Mutating a minibinder against an MSP domain

An exposed phenylalanine lay at the middle of this site, on a strand surface where aromatic rings and isoleucines were bordered by arginines. The target was an MSP domain-containing protein from a Desulfobacteraceae bacterium, and the binder was a 94-residue helical minibinder. All structures and binding changes here came from a computational model, and none was measured.

Target sequence: MNPKVARLIGQAGDTIETDITITPPAINKFDITSVEAKDGAHIRFKMGEKVKSDPQRFILHISNLKPDPGRYFDKITLTTTSTLSPEISIRVFGIIREK

Starting binder: SSEELRELLIRVYGIKDEDELARKEVDFLYHHEILKWVVNGKKVREKHVREAKEYLEKFLSDNADEIKKALEEFGDGPLARLIAEAYALIRLVQ

In silico complex, binder last:
Amino acid sequence: MNPKVARLIGQAGDTIETDITITPPAINKFDITSVEAKDGAHIRFKMGEKVKSDPQRFILHISNLKPDPGRYFDKITLTTTSTLSPEISIRVFGIIREK
Amino acid sequence: SSEELRELLIRVYGIKDEDELARKEVDFLYHHEILKWVVNGKKVREKHVREAKEYLEKFLSDNADEIKKALEEFGDGPLARLIAEAYALIRLVQ
């Protein structure tokens, strides 16, 4: 599986959001049972509604909460029902410029 | 992708701690992004522009041998483009 990286790059005060798609392989289908951030100070995240499982993808919505310019990093861990891939990590980078 | 950059950073800093790696990665990308903003006409305070240019110049100068090795190993890919862009940005920013 390819590592997942979320970049939240933009201007302070703007809405800065990104989506991460997780597509379980056909041979290793799984569900996601929890989503947690290591720090959580500068991001909000939410799993999208499960529309229809074709091809059984999940969408994680991630938003920047940092109000001022600067930079940060975080990590979101998805816990899965898979014995082969019990955790999926998403690295998050925030790069927020002045208005 | 950022995997090639992460591998370079591990090599040049001798990193074994994932939090240190994440910090080094975001530090590089931040200073790189500042120079991109300047080149794209965004208003950036002179102090931050100077710091970003100095950061990238020092990184490229101090780690020239490891960068060369990494580019030979990874070939024409995300890291090669990122490094080439960093050199170009440094030249374009006064």

The binder laid its second helix across that phenylalanine, Phe93, and the target's nearby Phe73 and Ile95. Its first helix met target Arg91, while a loop at the other end reached target Arg97 and Glu98. Each round mutated the best design so far, the reference, and was judged against it.

The first round tried V26E, and predicted binding dropped sharply. Binder Val26, on the second helix, had rested against target Arg71 and Phe93, and with glutamate there the model could no longer place the binder reliably. Burying a carboxylate beside an aromatic ring probably cost more than the nearby arginine could repay.

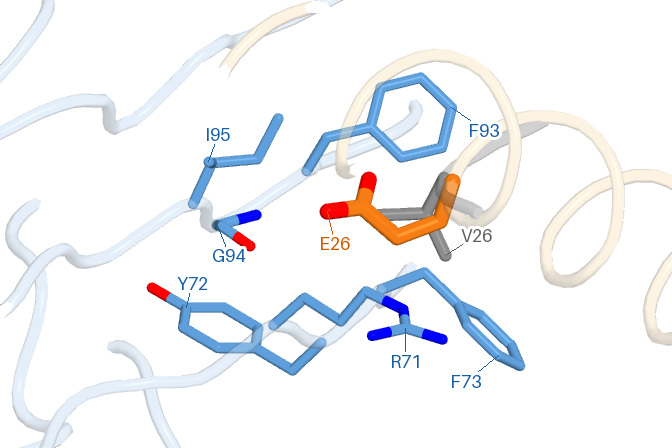
V26E laid onto the reference pose, with the old side chain gray, the new one orange and target residues, including Arg71 and Phe93, blue. These views use one predicted model apiece and draw its polar contacts as dashes; some don't hold up in repeat predictions, and the text doesn't count them.

With A22D applied, predicted binding was maintained. Like the alanine, Asp22 on the second helix lay against target Phe73. Elsewhere, binder Leu29 gained contact with target Phe93 and binder Tyr30 with target Gly70, without a net benefit. The position seemed to tolerate a small acid, but the mutation was not kept.

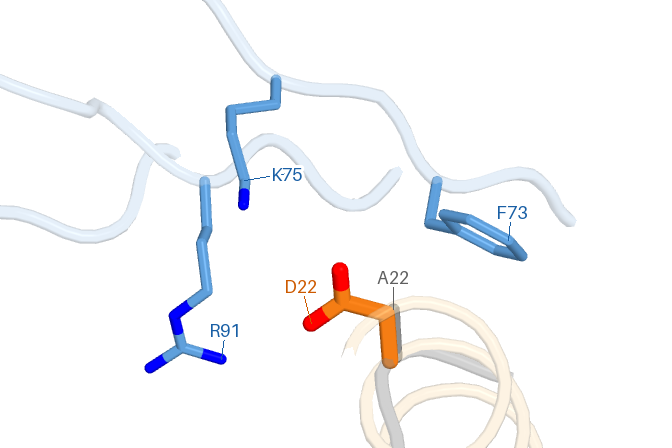
A22D with target Phe73, Lys75 and Arg91.

Once the binder acquired V26E and W37R, the complex was expected to be far less stable. Besides charging position 26 again, this removed the indole of binder Trp37, which had covered target Ile95 and Arg97. No dependable pose emerged. An arginine facing Arg97 might be repelled, but V26E had been very damaging alone, so the effect of W37R could not be read.

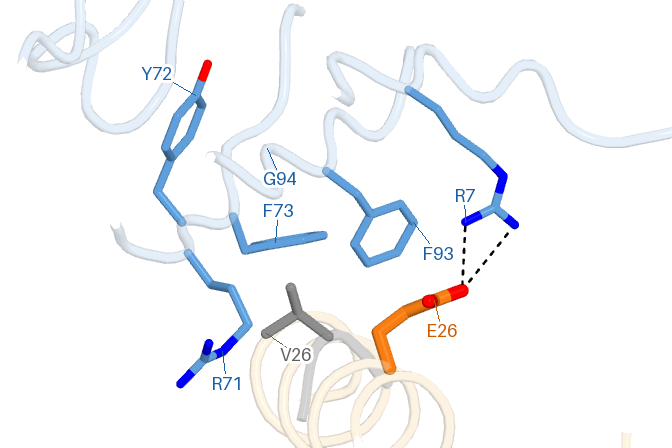
V26E from the double mutant, with target Arg71, Phe73 and Phe93.

Applied to the reference, V26F with D27S strongly disfavored binding in the model. A bulky ring replaced the compact valine, and serine removed the charge with which binder Asp27 had paired with target Arg71. The binder's placement became uncertain, and crowding, the missing salt bridge or both could have been responsible.

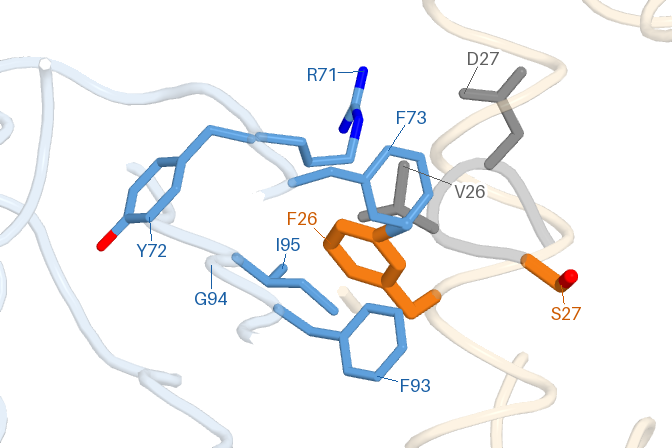
V26F and D27S with target Arg71, Phe73 and Phe93.

Next came K42E, and computed binding fell steeply. Binder Lys42, in the loop after the second helix, had leaned on target Arg97 despite their shared positive charge. On paper a glutamate should have turned that repulsion into a salt bridge, yet the model found no convincing complex. The contacts did not explain this result.

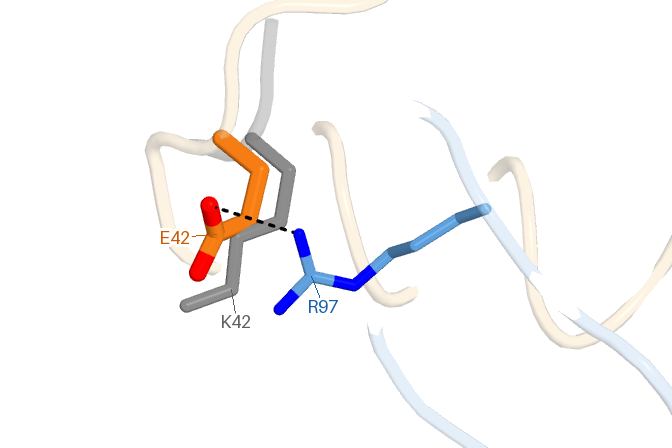
K42E beside target Arg97.

With E25N and Y30F applied, predicted binding was greatly reduced. On the second helix, Glu25 had paired with target Arg91 and touched Phe93, while Tyr30 had lain against target Arg71 and Ile95. The variant lacked both the charge and the hydroxyl, and its pose was unresolved. Losing the salt bridge was a plausible cause, although neither mutation was tested alone.

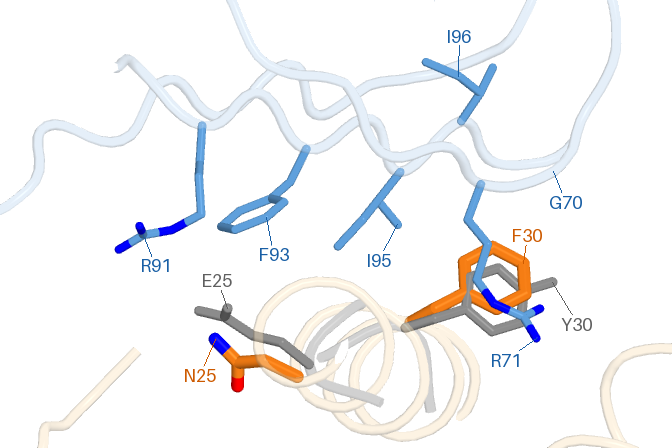
E25N and Y30F with target Arg71, Arg91, Phe93 and Ile95.

When the binder took on E3I, the modelled complex became much less stable. Glu3, near the start of the first helix, had touched target Pro3 and formed a salt bridge with Arg91. Isoleucine could offer packing but no charge, and the docking became unreliable. This suggested that the first helix benefited from an acid near Arg91.

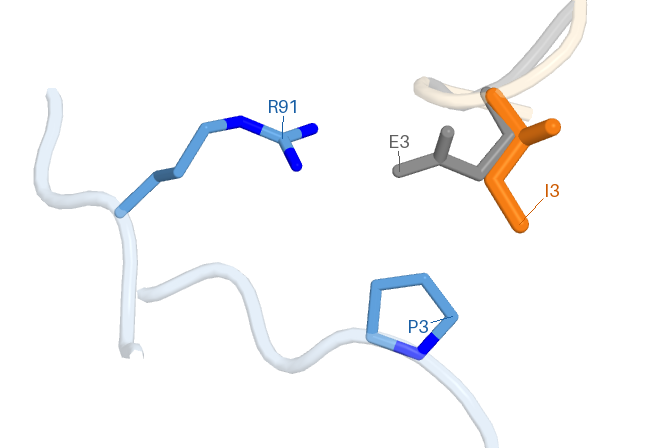
E3I laid onto the reference pose, with target Pro3 and Arg91.

Together, E3R and Y30D weighed heavily against predicted binding. The first put a positive charge where the binder had paired with target Arg91, and the second replaced the ring lying on target Arg71 and Ile95 with a short acid. No trustworthy pose remained. Repulsion and lost hydrophobic cover were both reasonable explanations, and they could not be separated.

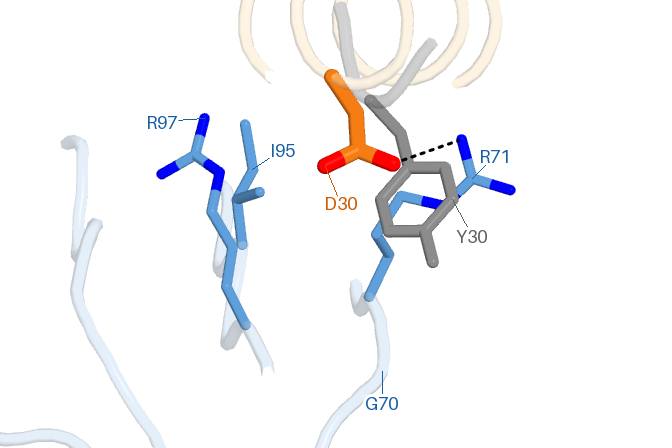
Y30D from the double mutant, with target Gly70, Arg71 and Ile95.

The next round tried L29Y, and binding rose, per the model. Leu29 on the binder's second helix had only grazed target Arg7 and Ile95, and the tyrosine did much the same, so the contacts gave no clear reason. A longer aromatic side chain with a polar tip may have suited this border between charged and nonpolar surface. The L29Y design became the reference.

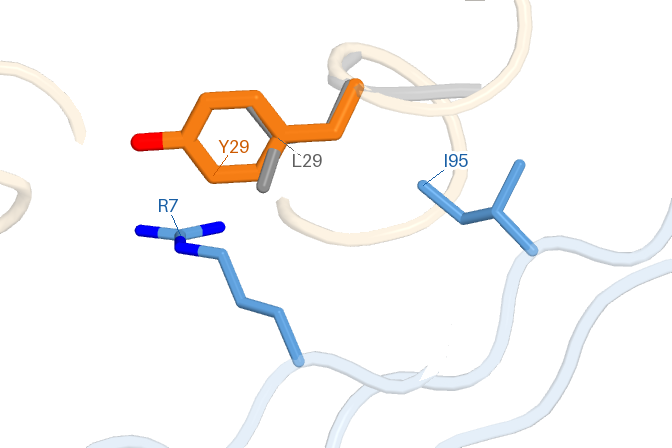
L29Y with target Arg7 and Ile95.

With R6G and V26W added, predicted binding was much weaker. Binder Arg6 had pressed against target Arg91, and Val26 sat on target Phe93. Glycine removed a like charge but may have loosened the first helix, while tryptophan may have been too large for the valine's space. The binder could not be placed with confidence, as with every earlier replacement of Val26, although here either mutation could have been the cause.

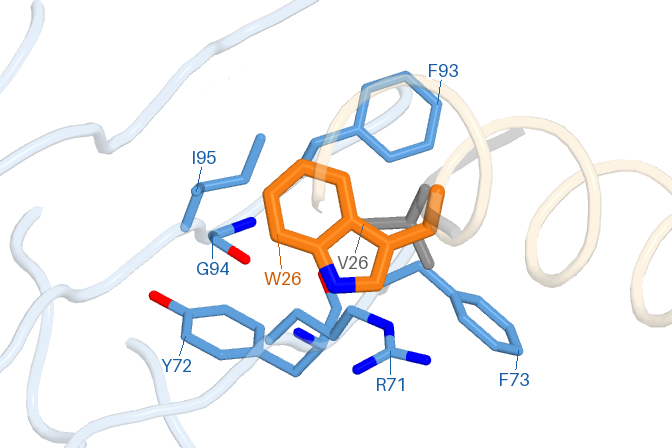
V26W laid onto the reference pose, with target Arg71, Phe73 and Phe93.

Given H48R, the complex was expected to be about as stable as before. His48, on the binder's third helix, had hydrogen-bonded to target Glu98, and arginine made a salt bridge there instead. At the edge of an interface, where water competes for charges, such an exchange may be worth little. The reference kept histidine.

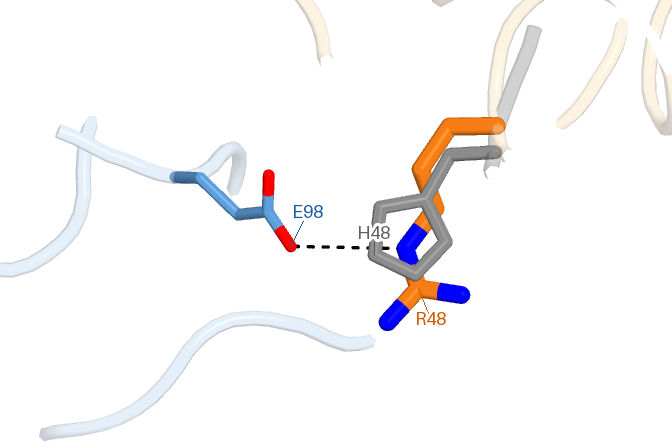
H48R beside target Glu98.

Introduced into the reference, W37F strongly disfavored modelled binding. Trp37, late in the second helix, had lain on target Ile95 and Arg97. Phenylalanine still touched Arg97 and met Ile9, but lost Ile95, and farther away binder Arg23 came off target Phe73. Aromatic character alone was apparently insufficient, and the broader indole may have helped seat the whole helix.

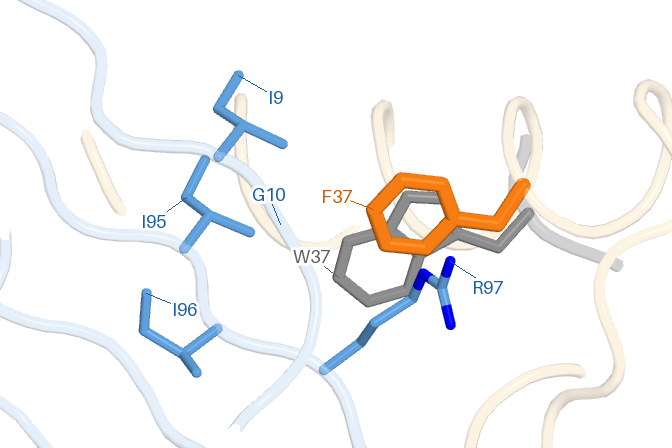
W37F with target Ile9, Ile95 and Arg97.

D27L followed, and predicted binding dropped a long way. Binder Asp27 had formed a salt bridge with target Arg71, which leucine, though similar in shape, could not make. The model no longer settled on a pose. Here position 27 was changed alone, which gave better grounds for thinking that its carboxylate mattered.

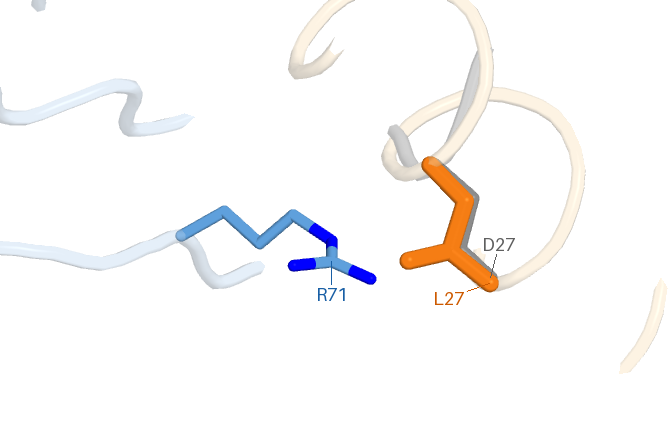
D27L laid onto the reference pose, with target Arg71.

With R23Y applied, computed binding was reduced. Both the arginine and the tyrosine at this second-helix position lay against target Phe73, so no lost contact accounted for the decline. A flexible, positively charged chain may simply have suited that ring better than a rigid aromatic partner did.

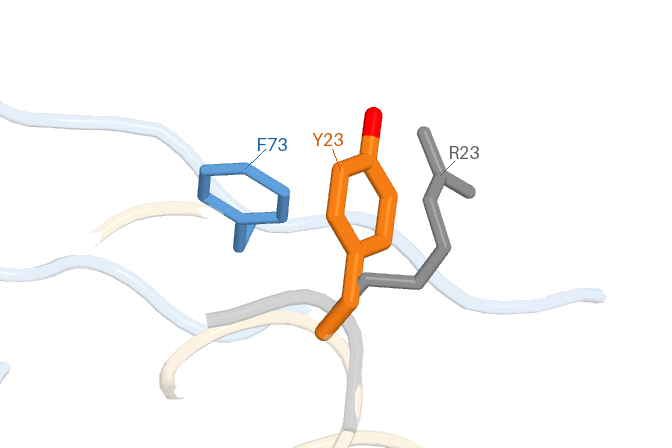
R23Y beside target Phe73.

When the binder acquired R23K instead, the predicted stability of the complex hardly moved. Lysine kept the contact with target Phe73, and its approach to the like-charged target Arg71 brought no evident penalty. This fitted a preference for a long, flexible cation at position 23. Arginine stayed in the reference.

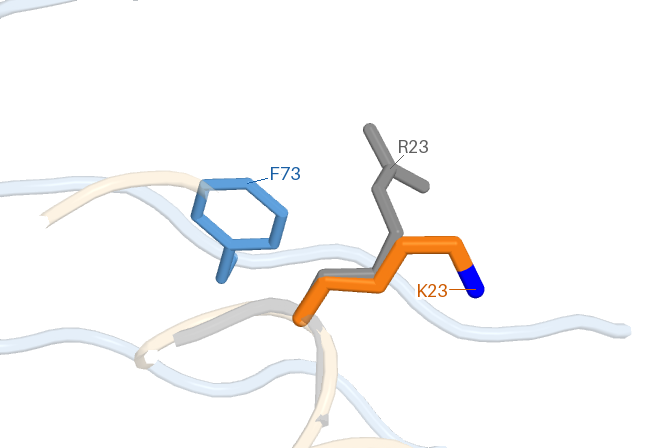
R23K beside target Phe73.

Applied together, S2D and D19R favored binding in the model. On the first helix, the hydrogen bond from Ser2 to target Arg91 became a salt bridge from Asp2. On the second, Arg19 gave up the salt bridge that Asp19 had made with target Lys38 but stayed against Phe73. The gain could have come from the new charge pair, from arginine beside an aromatic ring, or from both. Both mutations were carried into the new reference.

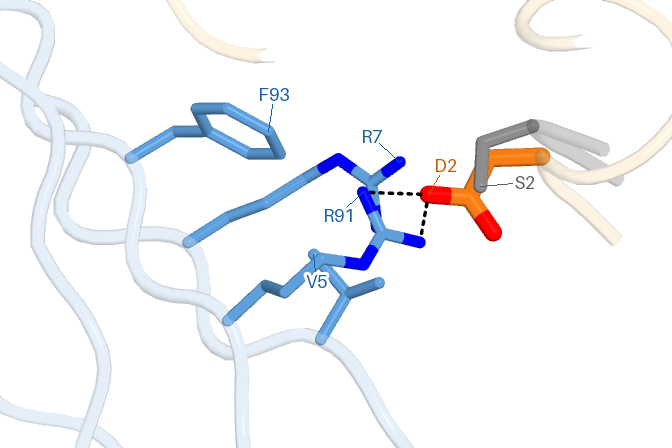
S2D from the double mutant, with target Val5, Arg7, Arg91 and Phe93.

D2L was then tried with E25F, and predicted binding fell sharply. Binder Asp2 and Glu25 had each paired with target Arg91, and Glu25 had also touched Phe93. With hydrophobic side chains in their place, no credible pose was found. Arg91 had probably been left without compensating charge, although the share of each mutation was unknown.

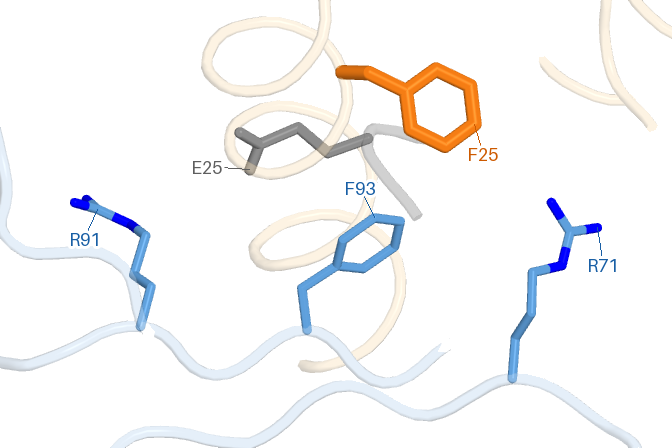
E25F from the double mutant, with target Arg71, Arg91 and Phe93.

The best design overall carried S2D, D19R and L29Y. It was predicted to bind far better than the starting binder, and its interface was modelled with confidence. In that structure binder Tyr29 hydrogen-bonded to target Arg7 and lay against Arg7 and Phe93, offering a possible reason for its earlier benefit, while binder Glu3 no longer figured among the contacts.

Final binder: SDEELRELLIRVYGIKDERELARKEVDFYYHHEILKWVVNGKKVREKHVREAKEYLEKFLSDNADEIKKALEEFGDGPLARLIAEAYALIRLVQ

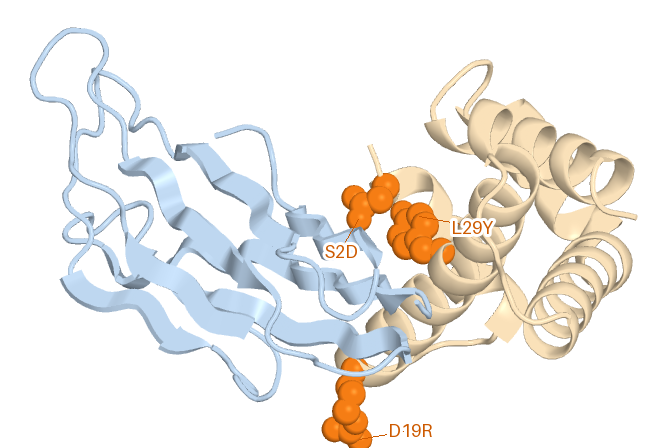
The whole final complex, with the target pale blue, the binder pale orange and the side chains from S2D, D19R and L29Y as orange spheres.

Taken together, the predictions favored a binder whose second helix covered the target's hydrophobic strip with side chains of well-matched size. That meant a compact valine at 26 against target Phe93, tyrosine at 29 toward target Arg7, and a full tryptophan at 37 over target Ile95 and Arg97. Binder Tyr30 also covered Ile95, although it was never varied alone. Beside target Phe73, position 23 did better with arginine or lysine than with tyrosine.

Around that core, the predictions favored acids facing two of the target's arginines: Asp27 for Arg71, and Glu25 together with acids at the start of the first helix for Arg91. Binder positions 22 and 48 tolerated the substitutions tried. The changes to avoid were a charge, and probably extra bulk, at 26, a smaller ring at 37, and hydrophobic replacements for those acids. Charge matching had its limit at target Arg97, where the model much preferred the binder's Lys42 to a glutamate.